# Designing a minibinder against a bacterial orphan protein

Target sequence: MVSKPNQIQTTSQYGLGDPDARFCVYVANRPPMLEYQALAQIQPLCRGEIALINQACGNGWRKVFNVYAKLLFALPQTPLFTFHQHAASWQDYRDSRLLQNGSDTALLFSAPQLEPVTDRIHIIAGRTFAKALLEQGLAAQLQWLTAEFAIDKRQRLLVCPYFDYRQLNNEKIDYLVSLIRQLETF

Starting binder: MIDLSPEEFARRRREIAELTDIARRSFIRGPQTLSIPEVIERAREKLRAYRERYPDAPFAQFLLKAYAEDYGGTPLGEAIEALREELR

The two are predicted to dock like this:
């Protein structure tokens, strides 16, 4: 067991999305707009706001939101995963629900707060970011399944490639879905 | 770093929200009941009205390009791209 480093951040969670989200994705960088760089809480998005971020901040952010919506729409419909209920397609879900209040989704810029007895699912998008979080004291016991994917079932935590078409293509989305389902049954 | 005043941010959010609603109704819901030519004709009409309401908004070309790419490799995506070029 590795001892905790001195630089763990244990302050409040901040990012975009539903403050009560059970489905939480963690990314290293925030959109380069002052409204998002100054966030100290989880802020729900309004309808159209994803498109605003995409237009202002560029194609990299568009890919993040598109991959997120595609992932959610690839999940089978279960009592835990009801993303299909209110949208006809992943594009519809992205534009009408993703990261809005009540969506059950969040995109967080703070470190995961891991609680073993919750139904929350934590997904760190990026191997490099996950390793940096561990170095900063994230209390997880990651089992690396591939060079890019890791799991800690007790903490309901996954690591996957960054949300980009080349890094998390459709085949890897299907693999990630299988890992999420393992957390659902654990 | 993008630094928008609170008023400018709120204005842009309203403008893009309306455009997003047009795009969702036209390109996601429209094909469920309409042919692609009918979808495009209705979208053209709404987008022209949108431009009259918001002549300085920069969003229409960007959003049409994004939707054309989302539907890339399909007849709908090709039609959206043609509409984007028409309205340039």

Every structure here is computed, and every verdict on binding comes from a predicted interface rather than a measurement.

## Trial 1: F62A

Would F62A strengthen the binder's grip compared with the template, meaning the best design so far?

Prediction: No, it weakens the grip greatly. F62, in the binder's third helix, rests against target N54 and Q55. With alanine there is no reliable model of the complex, suggesting that a methyl group cannot replace the ring's broad surface.

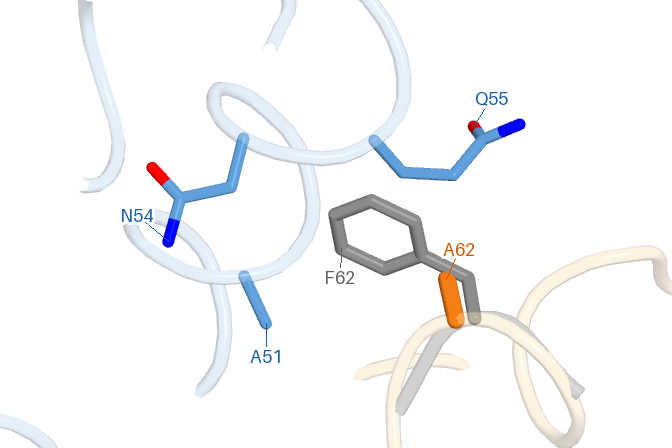
F62A overlaid on the template's pose near target A51, N54 and Q55, with the old side chain gray, the new one orange and target residues blue. Only one of the repeated predictions is pictured each time, with dashes for its possible hydrogen bonds; only those that persist from model to model count as bonds in the text.

## Trial 2: F9Y

Could you check whether F9Y gives the target a stronger partner than the template?

Prediction: No, a far weaker one. F9, in the first helix, nestles against target M33, E35 and Y36. Tyrosine adds only a hydroxyl, yet the binder's placement becomes uncertain. The site may lack room or a hydrogen-bond partner for that group.

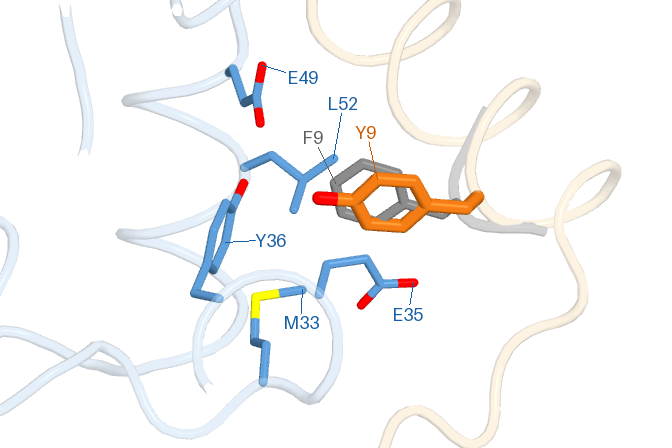
F9Y overlaid on the template's pose, with target M33, E35, Y36, E49 and L52.

## Trial 3: A17Y

Is A17Y likely to strengthen binding?

Prediction: No, it probably weakens it sharply. A17, in the first helix, just grazes target R47 and G48. Tyrosine yields no dependable binding arrangement, perhaps because the helix runs too close to this target loop to admit a ring.

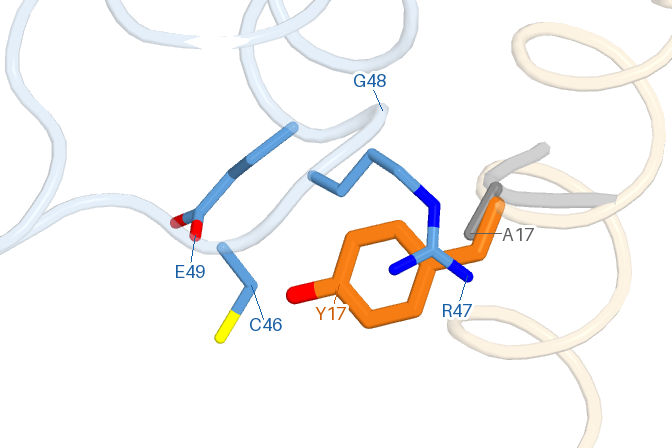
A17Y overlaid on the template's pose, with target C46, R47, G48 and E49.

## Trial 4: A66D

Does A66D disrupt the binder's association with the target?

Prediction: No, association is promoted. A66, in the third helix, makes a backbone hydrogen bond to target R62. Aspartate keeps it and adds packing and a salt bridge with the same arginine, a pairing of opposite charges that likely explains the gain. A66D enters the template.

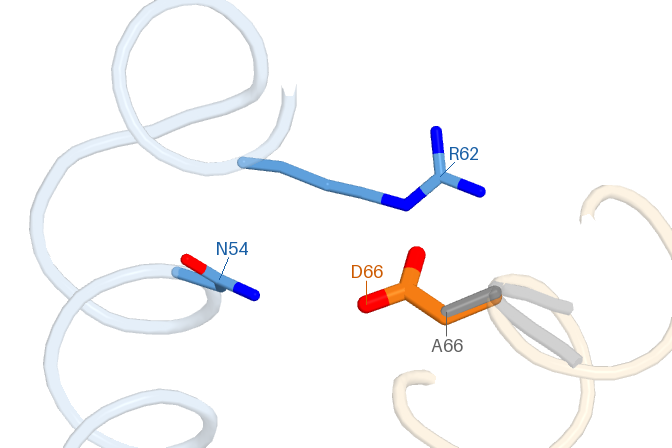
A66D with target N54 and R62.

## Trial 5: R24L + D70Y

Would R24L + D70Y strengthen how the binder grips the target?

Prediction: No, the grip is much weaker. R24, in the first helix, forms a salt bridge with target D92 and touches D95 and S96. D70, in the third, pairs with target R62 and R94 and touches Q91. Neither new side chain is charged, and the variant has no trustworthy docked structure. Lost salt bridges are a plausible cause, but the two replacements cannot be judged separately.

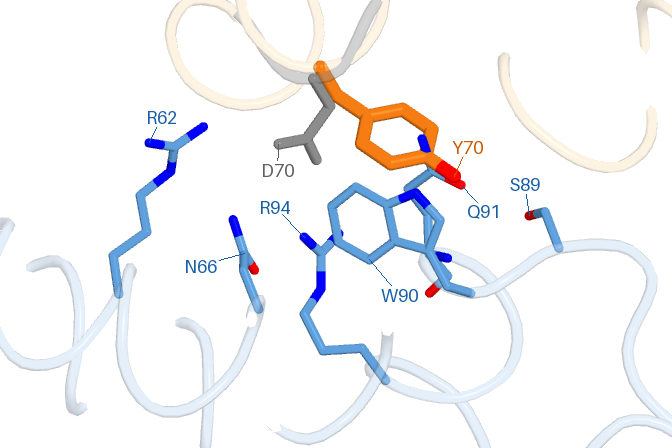
D70Y overlaid on the template's pose, with target R62, N66, W90, Q91 and R94.

## Trial 6: I2R

Does I2R give the target a stronger partner than the template?

Prediction: No, a far weaker one. I2, in the binder's N-terminal loop, makes backbone hydrogen bonds with target P32 and L34 and lies against M33 and A56. Arginine holds no lasting contact, and binder M1 loses target P32, M33 and Q37. A charge on this largely nonpolar patch seems to dislodge the terminus.

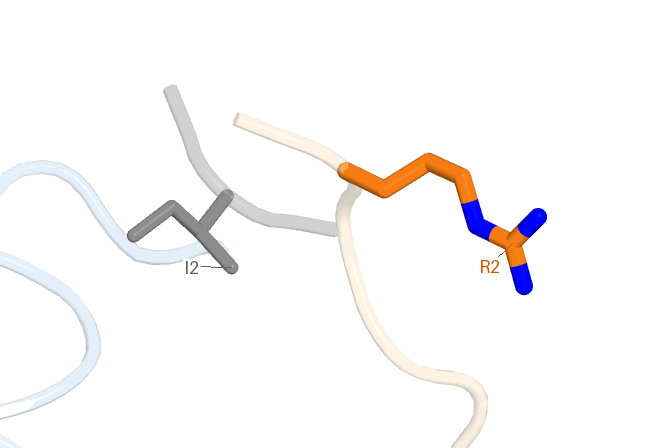
I2R with the template overlaid on the new pose, and no target residue near enough to draw.

## Trial 7: R25D

Is R25D likely to strengthen binding?

Prediction: No, it is probably neutral. Neither side chain at this first-helix position stays in touch with the target, which may be why reversing the charge is tolerated. Binder R29 loses a salt bridge with target D92 at no evident cost. The template keeps R25.

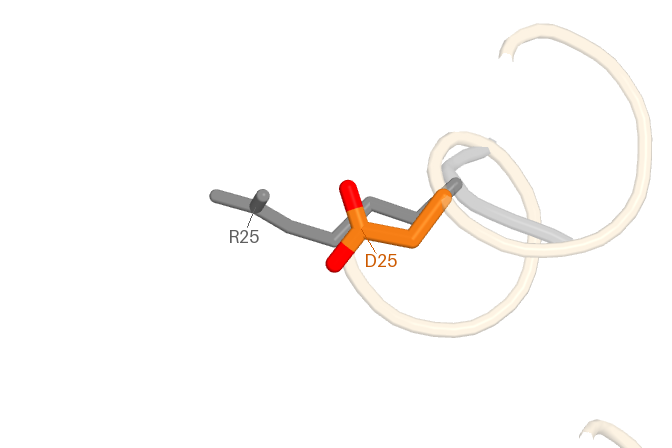
R25D, with no target residue near enough to draw.

## Trial 8: I16A + F59Q

Does I16A + F59Q disrupt association with the target?

Prediction: No, association is promoted. In the first helix, I16 touches target G48, A51 and L52, and alanine retains G48 and L52. At loop position 59, glutamine meets target Q55 as phenylalanine does. Binder E69 also gains contact with target R62. Less bulk may let the binder settle better, though neither replacement can be credited alone. Both join the template.

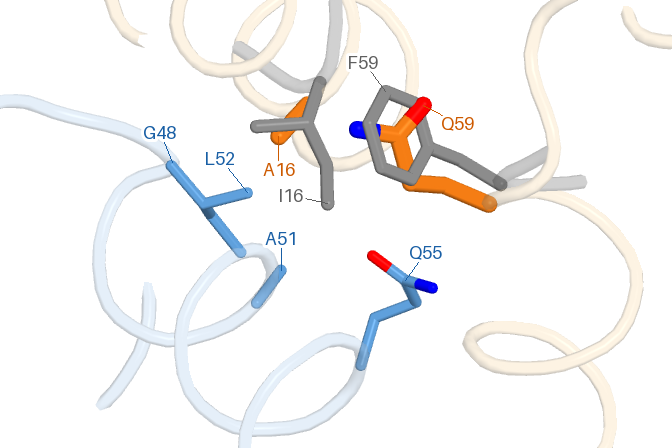
I16A + F59Q with target G48, A51, L52 and Q55.

## Trial 9: R24E

Would R24E strengthen the binder's grip?

Prediction: No, it weakens the grip. Glutamate gives up R24's salt bridge with target D92 and its contact with D95. It finds a new partner in target R47, but also puts a negative charge near D92. Repulsion and the lost pairing probably outweigh the new bridge.

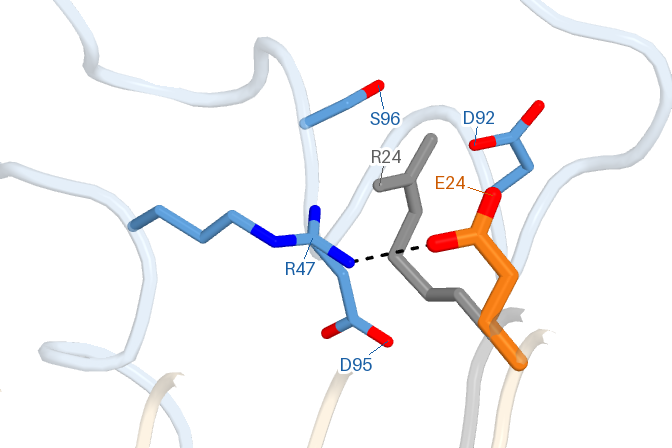
R24E with target R47, D92, D95 and S96.

## Trial 10: Y71H

Could you check whether Y71H gives the target a stronger partner?

Prediction: Yes, a stronger partner. Y71, in the third helix, leans on target Q91, whereas histidine makes no persistent contact. Elsewhere, binder A16, P58 and F62 gain target A51, Q55 and N54, respectively. Binder I28 loses target Q91, and the salt bridges from binder R13 and R29 to target E49 and D92 disappear. The benefit may come from a shift in seating, but these mixed changes do not establish it. Y71H is carried forward.

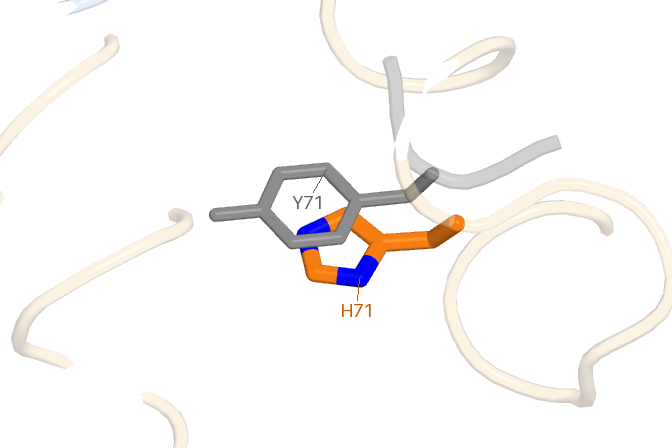
Y71H with the previous template overlaid on the new pose, and no target residue near enough to draw.

## Trial 11: D66A

Is D66A likely to strengthen binding?

Prediction: No, it probably weakens it severely. D66 now forms salt bridges with target R62 and R94, hydrogen-bonds to N66, touches W90 and makes a backbone hydrogen bond to Q91. Restoring alanine leaves no convincing bound structure. The starting binder docks with alanine here, so the template appears to have come to depend on the carboxylate.

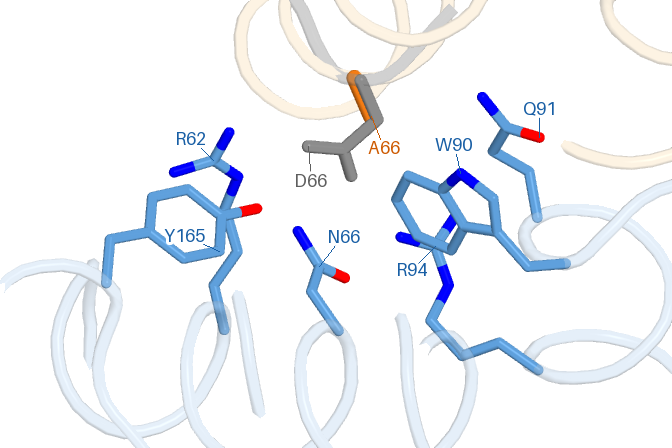
D66A overlaid on the template's pose, with target R62, N66, W90, Q91 and R94.

## Trial 12: Y67Q

Does Y67Q disrupt association with the target?

Prediction: Yes, association is badly disrupted. Y67, in the third helix, lies against target Q91, and glutamine fails to hold that contact. Binder I28 also loses target D92, and binder E69 its salt bridge with target K70. Polarity alone apparently cannot stand in for tyrosine.

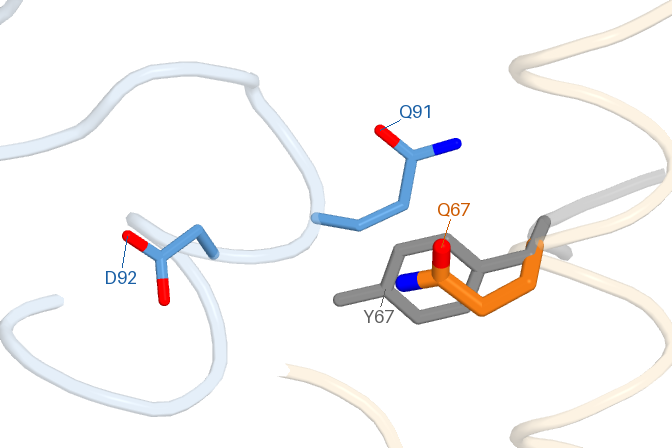
Y67Q with target Q91 and D92.

## Trial 13: Y67L

Would Y67L strengthen the binder's grip?

Prediction: No, it weakens the grip greatly. Leucine also loses target Q91, as does the backbone of binder D66. Binder E69 switches from target K70 to R62, and binder F62 gains target Q55. Since both polar and aliphatic replacements fare poorly, tyrosine's reach or flat ring probably matters.

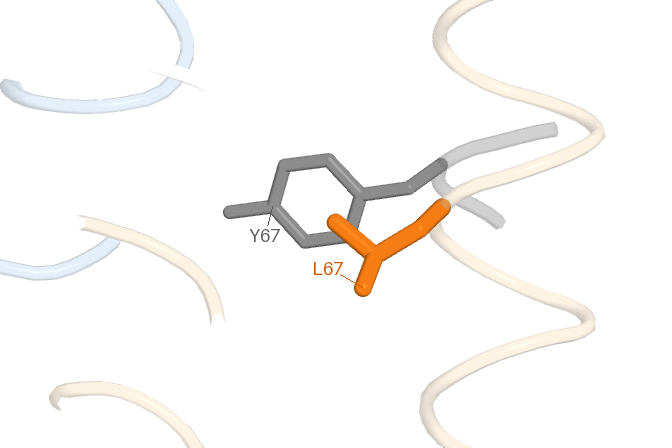
Y67L with the template overlaid on the new pose, and no target residue near enough to draw.

## Trial 14: I28F

Does I28F give the target a stronger partner than the template?

Prediction: No, a weaker one. I28, in the first helix, sits against target D92, while phenylalanine meets target A88 instead. The larger ring may not fit where the compact, branched side chain does.

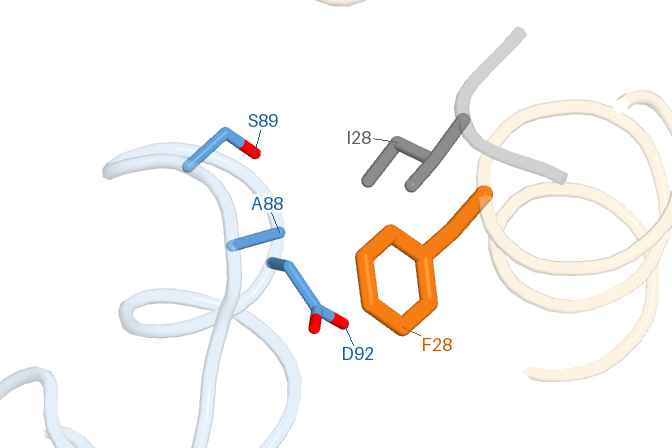
I28F with target A88, S89 and D92.

## Trial 15: M1I

Is M1I likely to strengthen binding?

Prediction: No, it probably weakens it. The terminal methionine covers target P32, M33, L34 and Q37, and isoleucine keeps all but M33. Binder F62 and E69 also lose target N59 and K70, respectively. A long, flexible side chain may follow this surface better than a branched one.

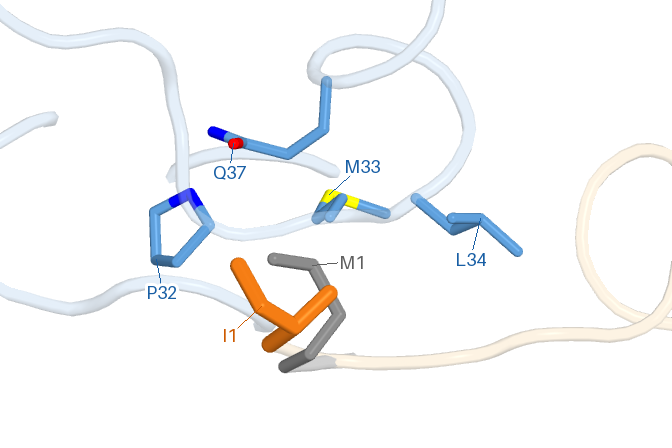
M1I with target P32, M33, L34 and Q37.

## Trial 16: Q59W

Does Q59W disrupt association with the target?

Prediction: Yes, association is weakened. Glutamine and tryptophan both only brush target Q55 from this binder loop. The extra bulk adds no contact, and the contacts do not explain the decline.

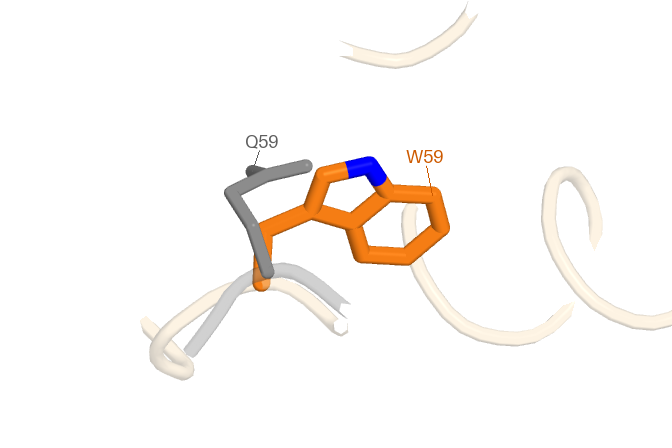
Q59W, with no target residue near enough to draw.

## Trial 17: E69S

Would E69S strengthen the binder's grip?

Prediction: No, binding stays roughly where it is. E69, in the third helix, forms a salt bridge with target K70, while serine only skims target W90 and Q91. Binder F62 gains target Q55, and binder A16 loses target A51. The bridge seems dispensable, but the template keeps E69.

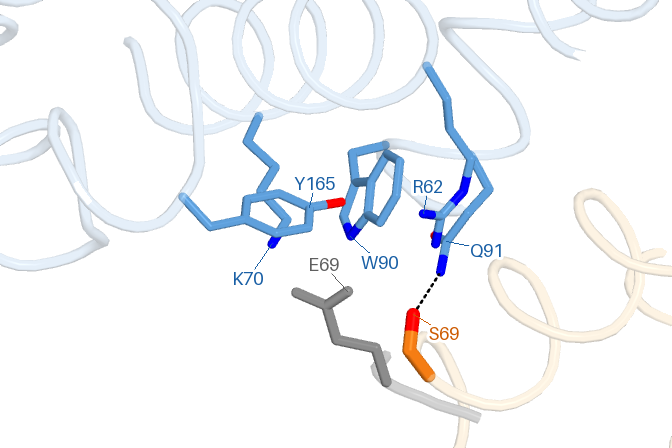
E69S with target R62, K70, W90 and Q91.

## What the predictions favor for this target

The best design carries I16A + F59Q + A66D + Y71H and is predicted to bind far better than the starting binder, with a confidently modelled interface.

Final binder: MIDLSPEEFARRRREAAELTDIARRSFIRGPQTLSIPEVIERAREKLRAYRERYPDAPQAQFLLKDYAEDHGGTPLGEAIEALREELR

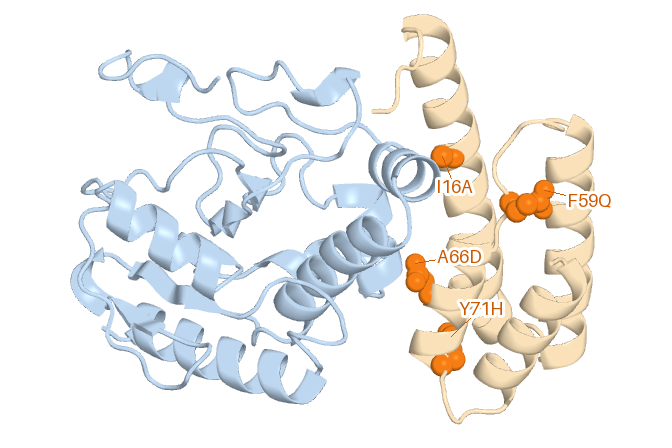
The final complex, with the target pale blue, the binder pale orange and side chains that differ from the start shown as orange spheres.

The predictions favor nonpolar side chains around target P32 to Y36: flexible methionine at binder position 1, isoleucine at 2 and phenylalanine at 9. They also favor aromatic rings in the third helix, with F62 against target N54 and its neighbors, and Y67 against target Q91.

Charge is best matched locally. The clearest case is aspartate at binder position 66, facing target R62 and R94. Arginine at 24 suits target D92, with compact I28 alongside. Positions 25 and 69 tolerate the replacements tried.

Where the first helix passes target R47 and G48, the models favor small side chains: alanine at 17 and, tested only together with Q59, alanine at 16. Histidine is preferred to tyrosine at 71, despite having no lasting target contact.

The predictions argue against arginine at 2, a hydroxyl on the ring at 9, an acid at 24, removing the charges at 24 and 70 together, large rings at 17, 28 or 59, and giving up the carboxylate at 66 or the rings at 62 and 67.